A binder for this site on a secreted protein-like protein from Hirschia had to cover a helical surface and an adjoining loop, where hydrophobic side chains lay among lysines, arginines and an aspartate. The problem was to bury the nonpolar parts without leaving charges or backbone groups short of partners.

Target sequence: MRYSFKAIQRSLVFSTLAAASIFITANAQQLSADQSLTIKRDLAGVLGEVHYIRTLCNGSKDQYWRNFMSDFLKHEAISQQRKSLFTAAFNRGYKFQSQRLSRCDSKVAILEVTLASKGRRMAESIAAQYMN

Starting antibody Fv: VH: DVQLQESGPSLVKPSQTLSLTCSVTGDSVSRSFWSWIRKFPGNRLEYMGYVLIEGFTSYNPSLKSRISITRDTSKNQYYLDLNSVTTEDTATYYCANGWDQYWGQGTLVTVSA VL: DIVLTQSPATLSVTPGNSVSLSCRASQSVGNNLHWYQQKSHESPRLLIKAASTLESGIPSRFSGSGSGTDFTLSINSVETEDFGMYFCQQDGSIPETFGGGTKLEIK

The predicted pose of the binder on its target:
């Protein structure tokens, strides 16, 4: 079954609309199963981090990144074990930032852009694994 | 205990590049935010910019064409480069950490012929 | 750029009296307003963060209030060690900016 990452990539691009271009020539080499799982778990963590930042700055009604996480789980959590692993990573990322950030200030806004760029690179790496 | 220490020249000629180093102990420059701030004669403070995780930077737009803030995680240092200086860049330069709760002692840089 | 206007520029006070220092922002900064003290030959010292949160190790005679555009630093019963420069700083908008300062001096 072919997964669609276009919705994830479009949303990440929208979130980084004004971001400075970081040109990274992605190496499209094949990832091992362990490397692929690690990148997916790390992406879930980043989604948790940016979800906290969005709720901090825009209020709890902003579910933009959590909706990404829901779509990510639907396509990538093919077992209850994987669902639990990715959900735990998301929750750890959220908690990590909630313990550090209490105000929506200019540094927090830049941090969201930085983390969104990191997440986009991870999503591109995951998408490269689906050769079709 | 986080400590920051500025170092570099105290005298720079116009049109040259002003280069300063901030040496950090008690925290890693690979984490958090690392800032440069300057104080002009007459007590006016200016926030110059910072570097953060993944090497991202944010610069004061008034300096954007002239400023560069970089870091070396192996030396636990971060740097200010300010190009094409004029006498109006004469100031005391401070490095600062996080949400600017830890400051270096400051270093006076004079730009003159 | 958000302009922070501090008033008065100089405030003369007899030790033991209380004072208030004003910082007014040209646009709302929410609670993203901080207060620093700078004594001669020293680096700035953070006193109050986020409009009203007292920094660890700062005497309780210091307090901050306000939000949006109007902010106040209060010093209850000024001590001789309190004389020096006071700056407000906003980090709600880029570039982060500082006020012009208030000099607190002995009357």

Every structure and effect described here was predicted, and none was measured. Numbering runs sequentially along each chain. Antibody residues carry HC or LC, for heavy or light chain, and all others belong to the target.

In the starting model, HC CDR2 lay against the helix at I110, L111, T114 and L115. HC F33, HC Y50 and HC W99 surrounded K107, while the LC reached the loop around R103 and the neighboring S106.

The first variant combined LC N32Y and LC A50N, and computed binding went down sharply. LC N32 had hydrogen-bonded to R103 and the C104 backbone, and LC A50 had rested against R103. Larger side chains may have crowded the loop, but the variant had no reliable pose to inspect. The starting design remained the current lead.

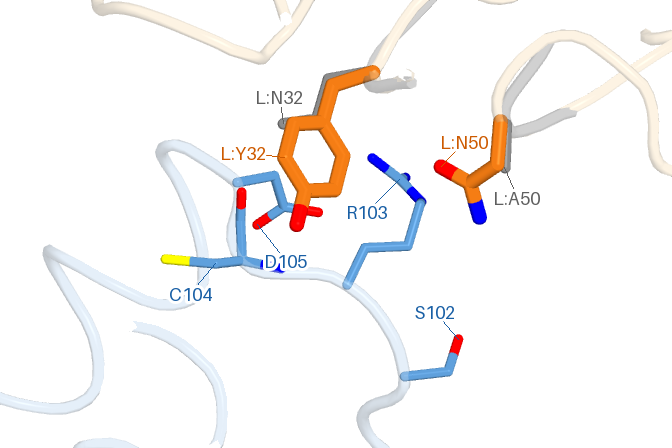
LC N32Y and LC A50N laid onto the earlier pose near R103, C104 and D105, with old side chains gray, new ones orange and target residues blue. Here and below, any dashes link polar atoms that lie close in one sampled model; the description keeps to bonds found in a majority of the models.

HC L52D with HC F56V was predicted to be helpful. The leucine had packed on I110 and L111, whereas the aspartate only grazed the helix, and the valine kept the contact with T114. Nearby, HC E54 traded its salt bridge with R121 for one with K118 and gained contact with L115. Smaller side chains perhaps let this loop settle differently. Both substitutions entered the current lead.

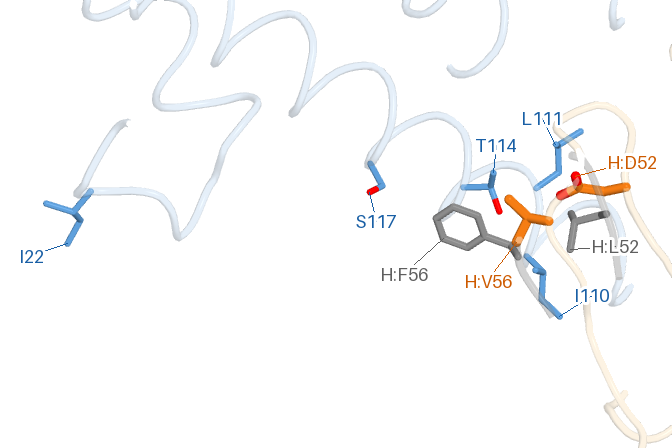
HC L52D and HC F56V beside I110, L111 and T114.

The reversion HC D52L, paired with LC I94M, was computed to be unfavorable. The aspartate had made little contact, while LC I94 had packed on S106 and I110, where a flexible methionine might fit less snugly. With no dependable pose, the cause stayed open, and neither substitution was kept.

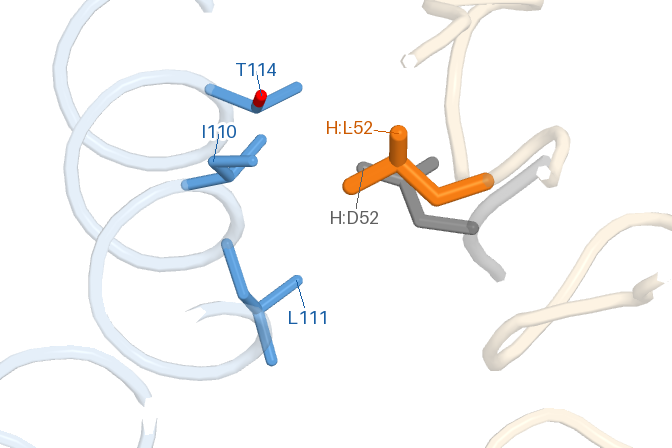
HC D52L near I110, L111 and T114.

Computed binding went up with HC W99Y and LC I94L. The tryptophan had packed on L101 and K107 and hydrogen-bonded to D105. Tyrosine lay against L101, R103, D105 and V108 and hydrogen-bonded to the backbone of S102 and R103, suggesting that a slimmer ring with a hydroxyl suited the loop. LC L94 preserved the contacts with S106 and I110, and LC D91 gained a salt bridge with K107. This variant became the current lead.

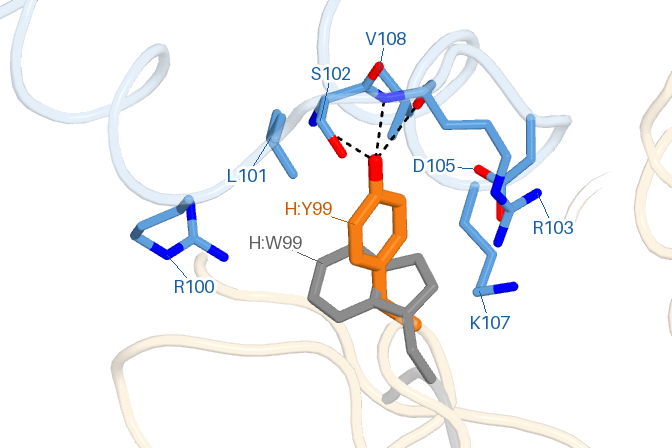
HC W99Y among L101, S102, R103, D105, K107 and V108.

HC D52L together with HC I53P was predicted to be very damaging. The leucine regained contact with I110, and the proline, like the isoleucine before it, only brushed the target. However, HC F33 lost V108 and L111, and HC E54 left T114. Proline may have reshaped CDR2, although both returns to leucine had now accompanied a predicted loss. The current lead stood.

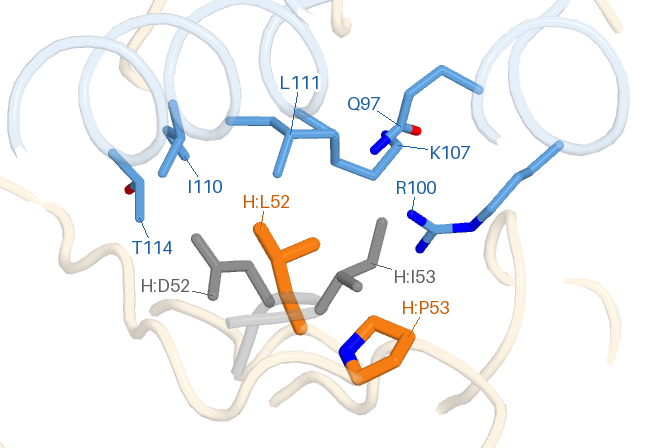
HC D52L and HC I53P near R100, I110, L111 and T114.

A variant carrying HC S32G, HC Y50F and LC L94R was predicted to diminish binding greatly. Glycine gave up a marginal contact with R100, phenylalanine still packed on K107, and arginine still lay on S106 and I110. Elsewhere, HC F33 and HC Y99 both lost V108. A positive charge beside I110 and close to K107 was one plausible liability among the three substitutions, all of which were dropped.

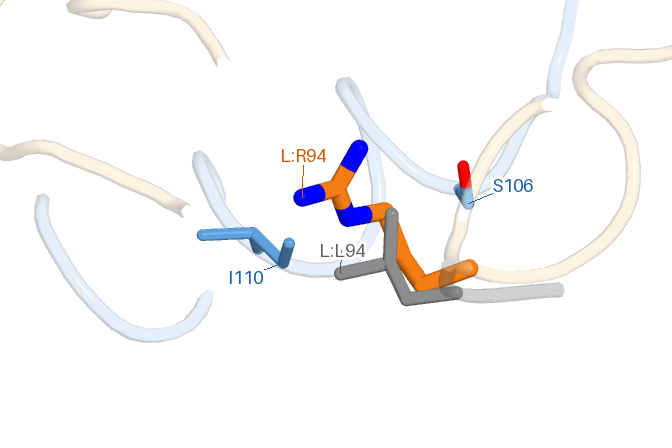
LC L94R beside S106 and I110.

With HC F33Y and LC S93R, computed binding fell steeply. The phenylalanine had packed on K107, V108 and L111. Tyrosine kept only K107, adding a hydrogen bond to its backbone, and HC Y99 lost its bonds to the loop backbone. Since LC position 93 hardly met S106 with either side chain, a hydroxyl intruding on a nonpolar patch seemed the likelier cause. The current lead was unchanged.

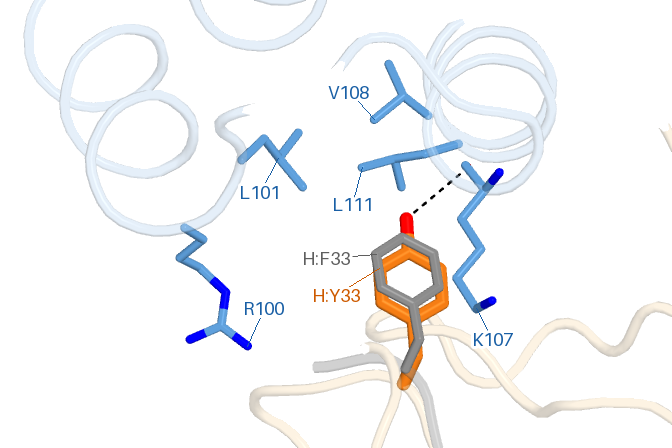
HC F33Y near K107, V108 and L111.

The combination of HC Y99W, HC Q101D and LC L94N was predicted to be harmful and was set aside. Tryptophan retained only the packing on L101, without the backbone hydrogen bonds. The aspartate lost glutamine's faint contact with R103, and the asparagine touched I110 but no longer S106. Each position gave something up, so none could be singled out.

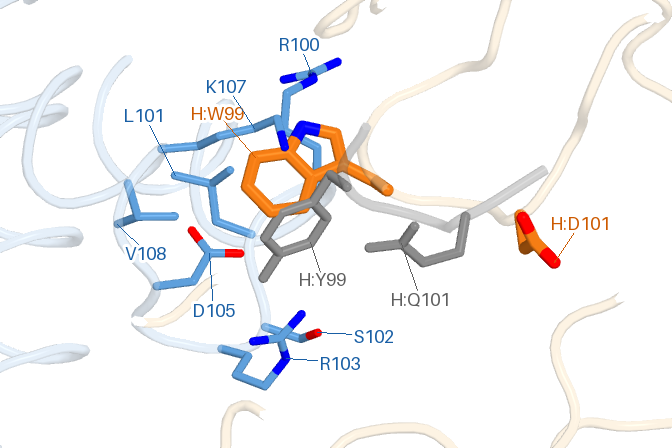
HC Y99W and HC Q101D by the target segment from R100 to V108.

HC R31G, HC S32T and HC F33W were together computed to be highly unfavorable. Glycine kept the backbone hydrogen bond to R100, and threonine remained as peripheral as serine. Tryptophan added L101 to the phenylalanine's contacts, but HC Y99 lost L101, D105 and its bond to the R103 backbone. The larger ring may have gained surface at its neighbor's expense. None was retained.

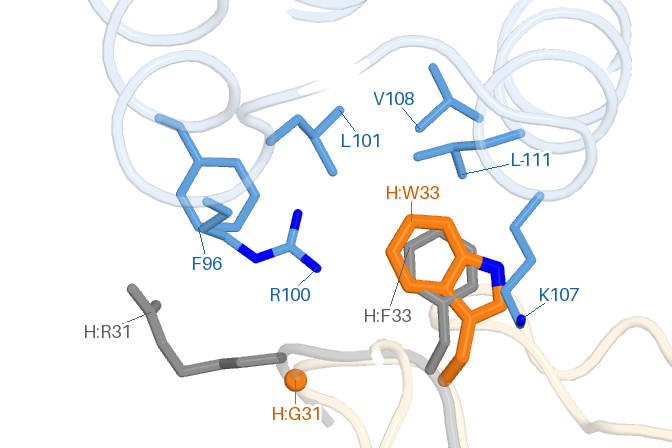
HC F33W and HC R31G near R100, L101, K107, V108 and L111.

Computed binding also dropped far below the current lead with HC G98R, HC Y99W and LC L94D. No trustworthy pose emerged, so any explanation rested on chemistry. Arginine brought a positive charge where glycine's backbone had bonded to K107, tryptophan removed the tyrosine hydroxyl, and aspartate replaced a nonpolar partner of I110.

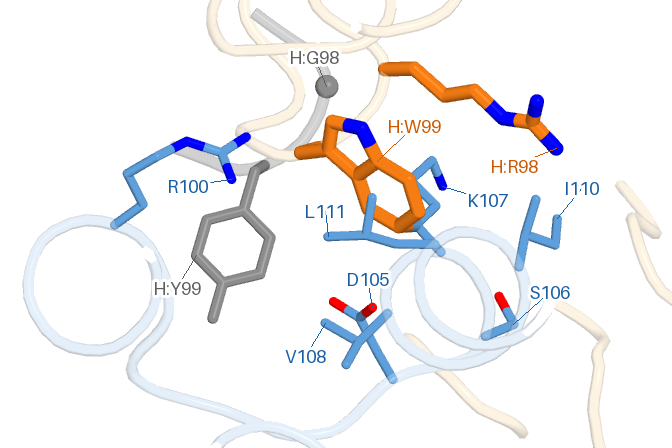
HC Y99W and HC G98R near R100, D105, K107 and V108.

HC Y99F plus LC N32D was predicted to be severely damaging and was discarded. Here too the pose was uncertain. Phenylalanine lacked the hydroxyl available for bonding to the loop backbone, while aspartate put a negative charge where asparagine had touched D105 and bonded to R103 and C104. Either could have unsettled the loop contacts.

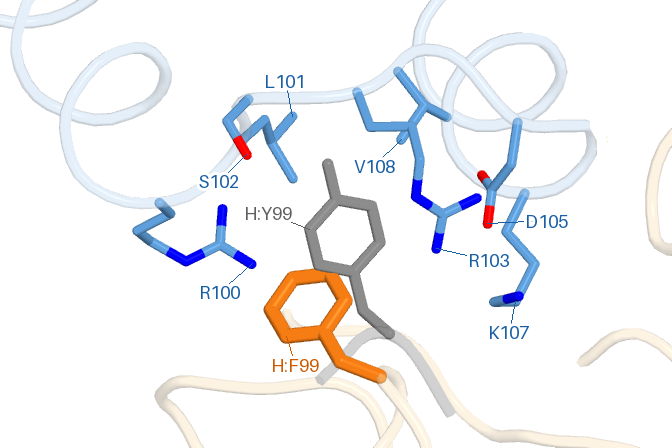
HC Y99F laid onto the earlier pose near L101, S102, R103 and D105.

HC R31F, HC S32R and HC G98L were jointly predicted to boost binding. Phenylalanine kept the backbone hydrogen bond to R100 and added packing on F96, plausibly extending the nonpolar interface. Neither the new arginine nor the leucine held a steady target contact, and the backbone bond from HC position 98 to K107 disappeared, as did the salt bridge from LC D91 to K107. All three passed into the current lead.

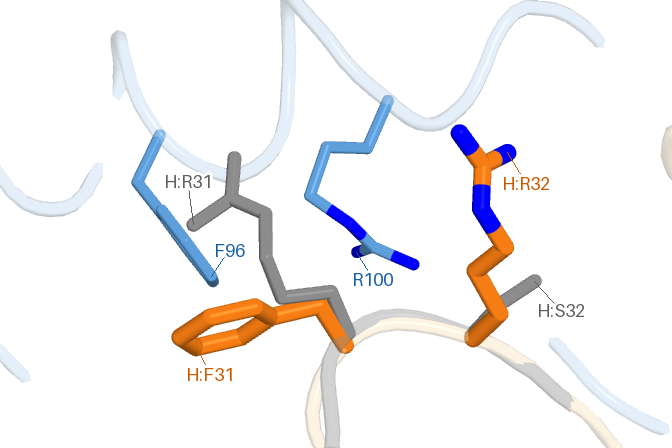
HC R31F and HC S32R beside F96 and R100.

LC G92S with LC S93T was predicted to be harmless, leaving computed binding about the same. Both positions only skimmed S106 before and after. LC N32 lost its hydrogen bond to R103, which suggested that this bond was dispensable. The current lead stayed as it was.

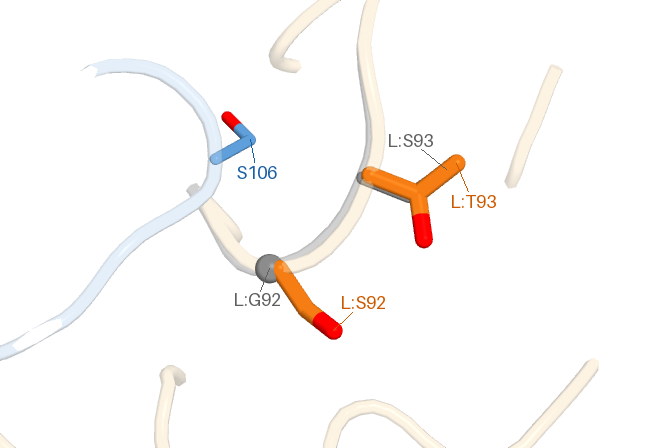
LC G92S and LC S93T near S106.

Computed binding went down for HC Y50A, LC H34Q and LC S93Y, and they were not kept. Alanine abandoned the tyrosine's packing on K107, and HC Y99 lost its packing on R103. The two LC positions stayed at the margins of R103 and S106. Removing a ring from the lysine's hydrocarbon stem was the most evident cost, though it was not tested alone.

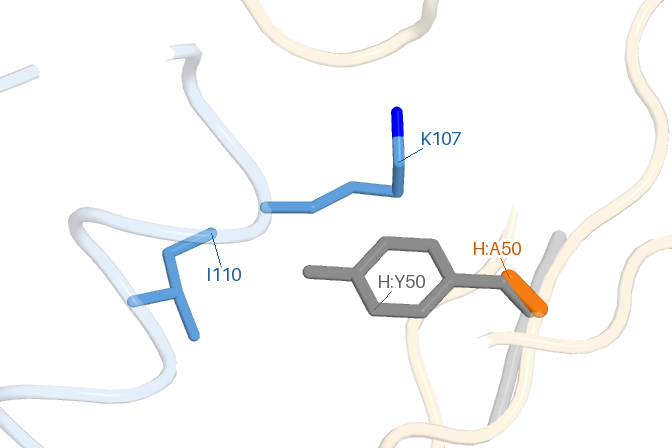
HC Y50A near K107 and I110.

HC D100L, combined with LC G92S and LC S93T, was predicted to be advantageous and gave a new current lead. Because the LC pair had been neutral by itself, the gain pointed to HC D100L, at least in this background. Yet the aspartate had scarcely reached R100, and the leucine had no steady target contact, so the effect was probably indirect. HC R32 now packed on R100 despite their like charges, and HC F33 exchanged V108 for L111. The LC pair remained peripheral.

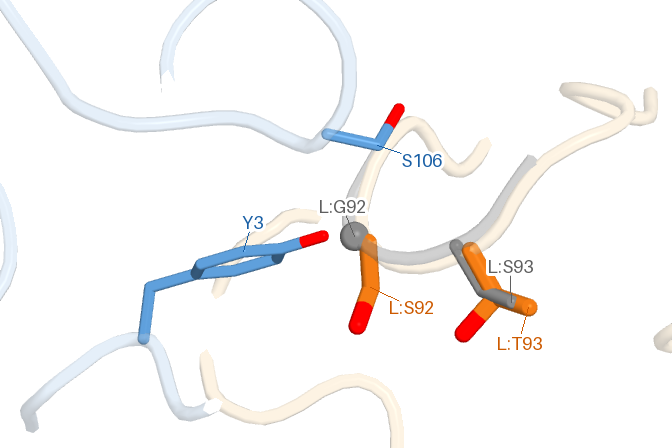
LC G92S and LC S93T near Y3 and S106, with the old binder laid onto the new pose.

HC Y99W with LC N32D was computed to be strongly unfavorable, leaving the current lead in place. The tyrosine had bonded to the S102 and R103 backbone and packed on R103 and V108, while LC N32 by then only grazed the loop. No credible pose was obtained, but losing the hydroxyl and adding an acid near D105 were both possible causes.

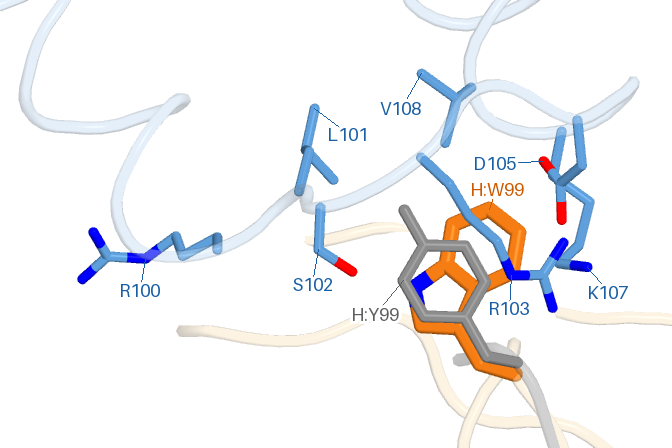
HC Y99W laid onto the earlier pose near S102, R103, D105 and V108.

HC Y99F and LC S92T were predicted to diminish binding and were not adopted. Phenylalanine still packed on R103 and V108, and also on D105, but made neither backbone hydrogen bond. Threonine, like serine, only brushed S106. With ring packing preserved, this was the clearest suggestion that the tyrosine hydroxyl mattered.

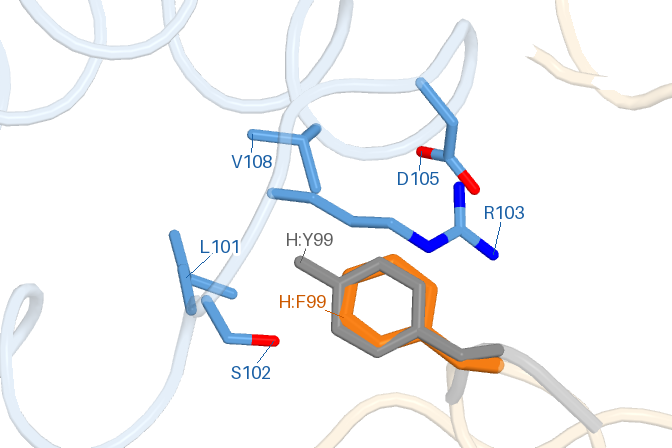
HC Y99F beside S102, R103, D105 and V108.

The best design overall was the variant that added HC D100L, LC G92S and LC S93T. It also carried HC R31F, HC S32R, HC L52D, HC F56V, HC G98L, HC W99Y and LC I94L. Its computed binding was far above that of the start, and its interface was modelled with confidence.

Final Fv: VH: DVQLQESGPSLVKPSQTLSLTCSVTGDSVSFRFWSWIRKFPGNRLEYMGYVDIEGVTSYNPSLKSRISITRDTSKNQYYLDLNSVTTEDTATYYCANLYLQYWGQGTLVTVSA VL: DIVLTQSPATLSVTPGNSVSLSCRASQSVGNNLHWYQQKSHESPRLLIKAASTLESGIPSRFSGSGSGTDFTLSINSVETEDFGMYFCQQDSTLPETFGGGTKLEIK

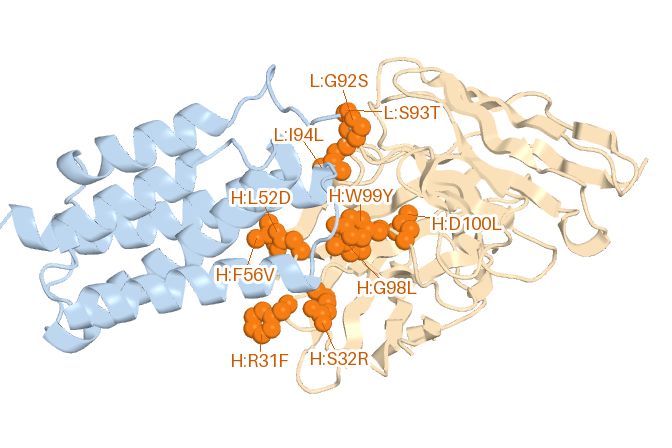
The whole final complex, with the target pale blue, the binder pale orange and side chains that differ from the start as orange spheres.

Although the substitutions came in groups, the predictions favored a consistent arrangement. Tyrosine at HC 99 bonded to the S102 and R103 backbone, and HC F33, HC Y50 and HC L98 packed around K107, which paired with LC E96. Nonpolar side chains at HC 31, HC 53 and LC 94 covered F96, L111 and I110, respectively. HC E54 met K118, and LC D91 and LC H34 held R103. Leucine was preferred to aspartate at HC 100, and the smaller aspartate and valine pair was favored at HC 52 and HC 56.

The predictions argued against replacing HC Y99, enlarging HC F33 or giving it a hydroxyl, and trimming HC Y50 to alanine. Proline at HC 53, arginine at HC 98, polar or charged side chains at LC 94, and tyrosine or aspartate at LC 32 also appeared only in variants with lower computed binding.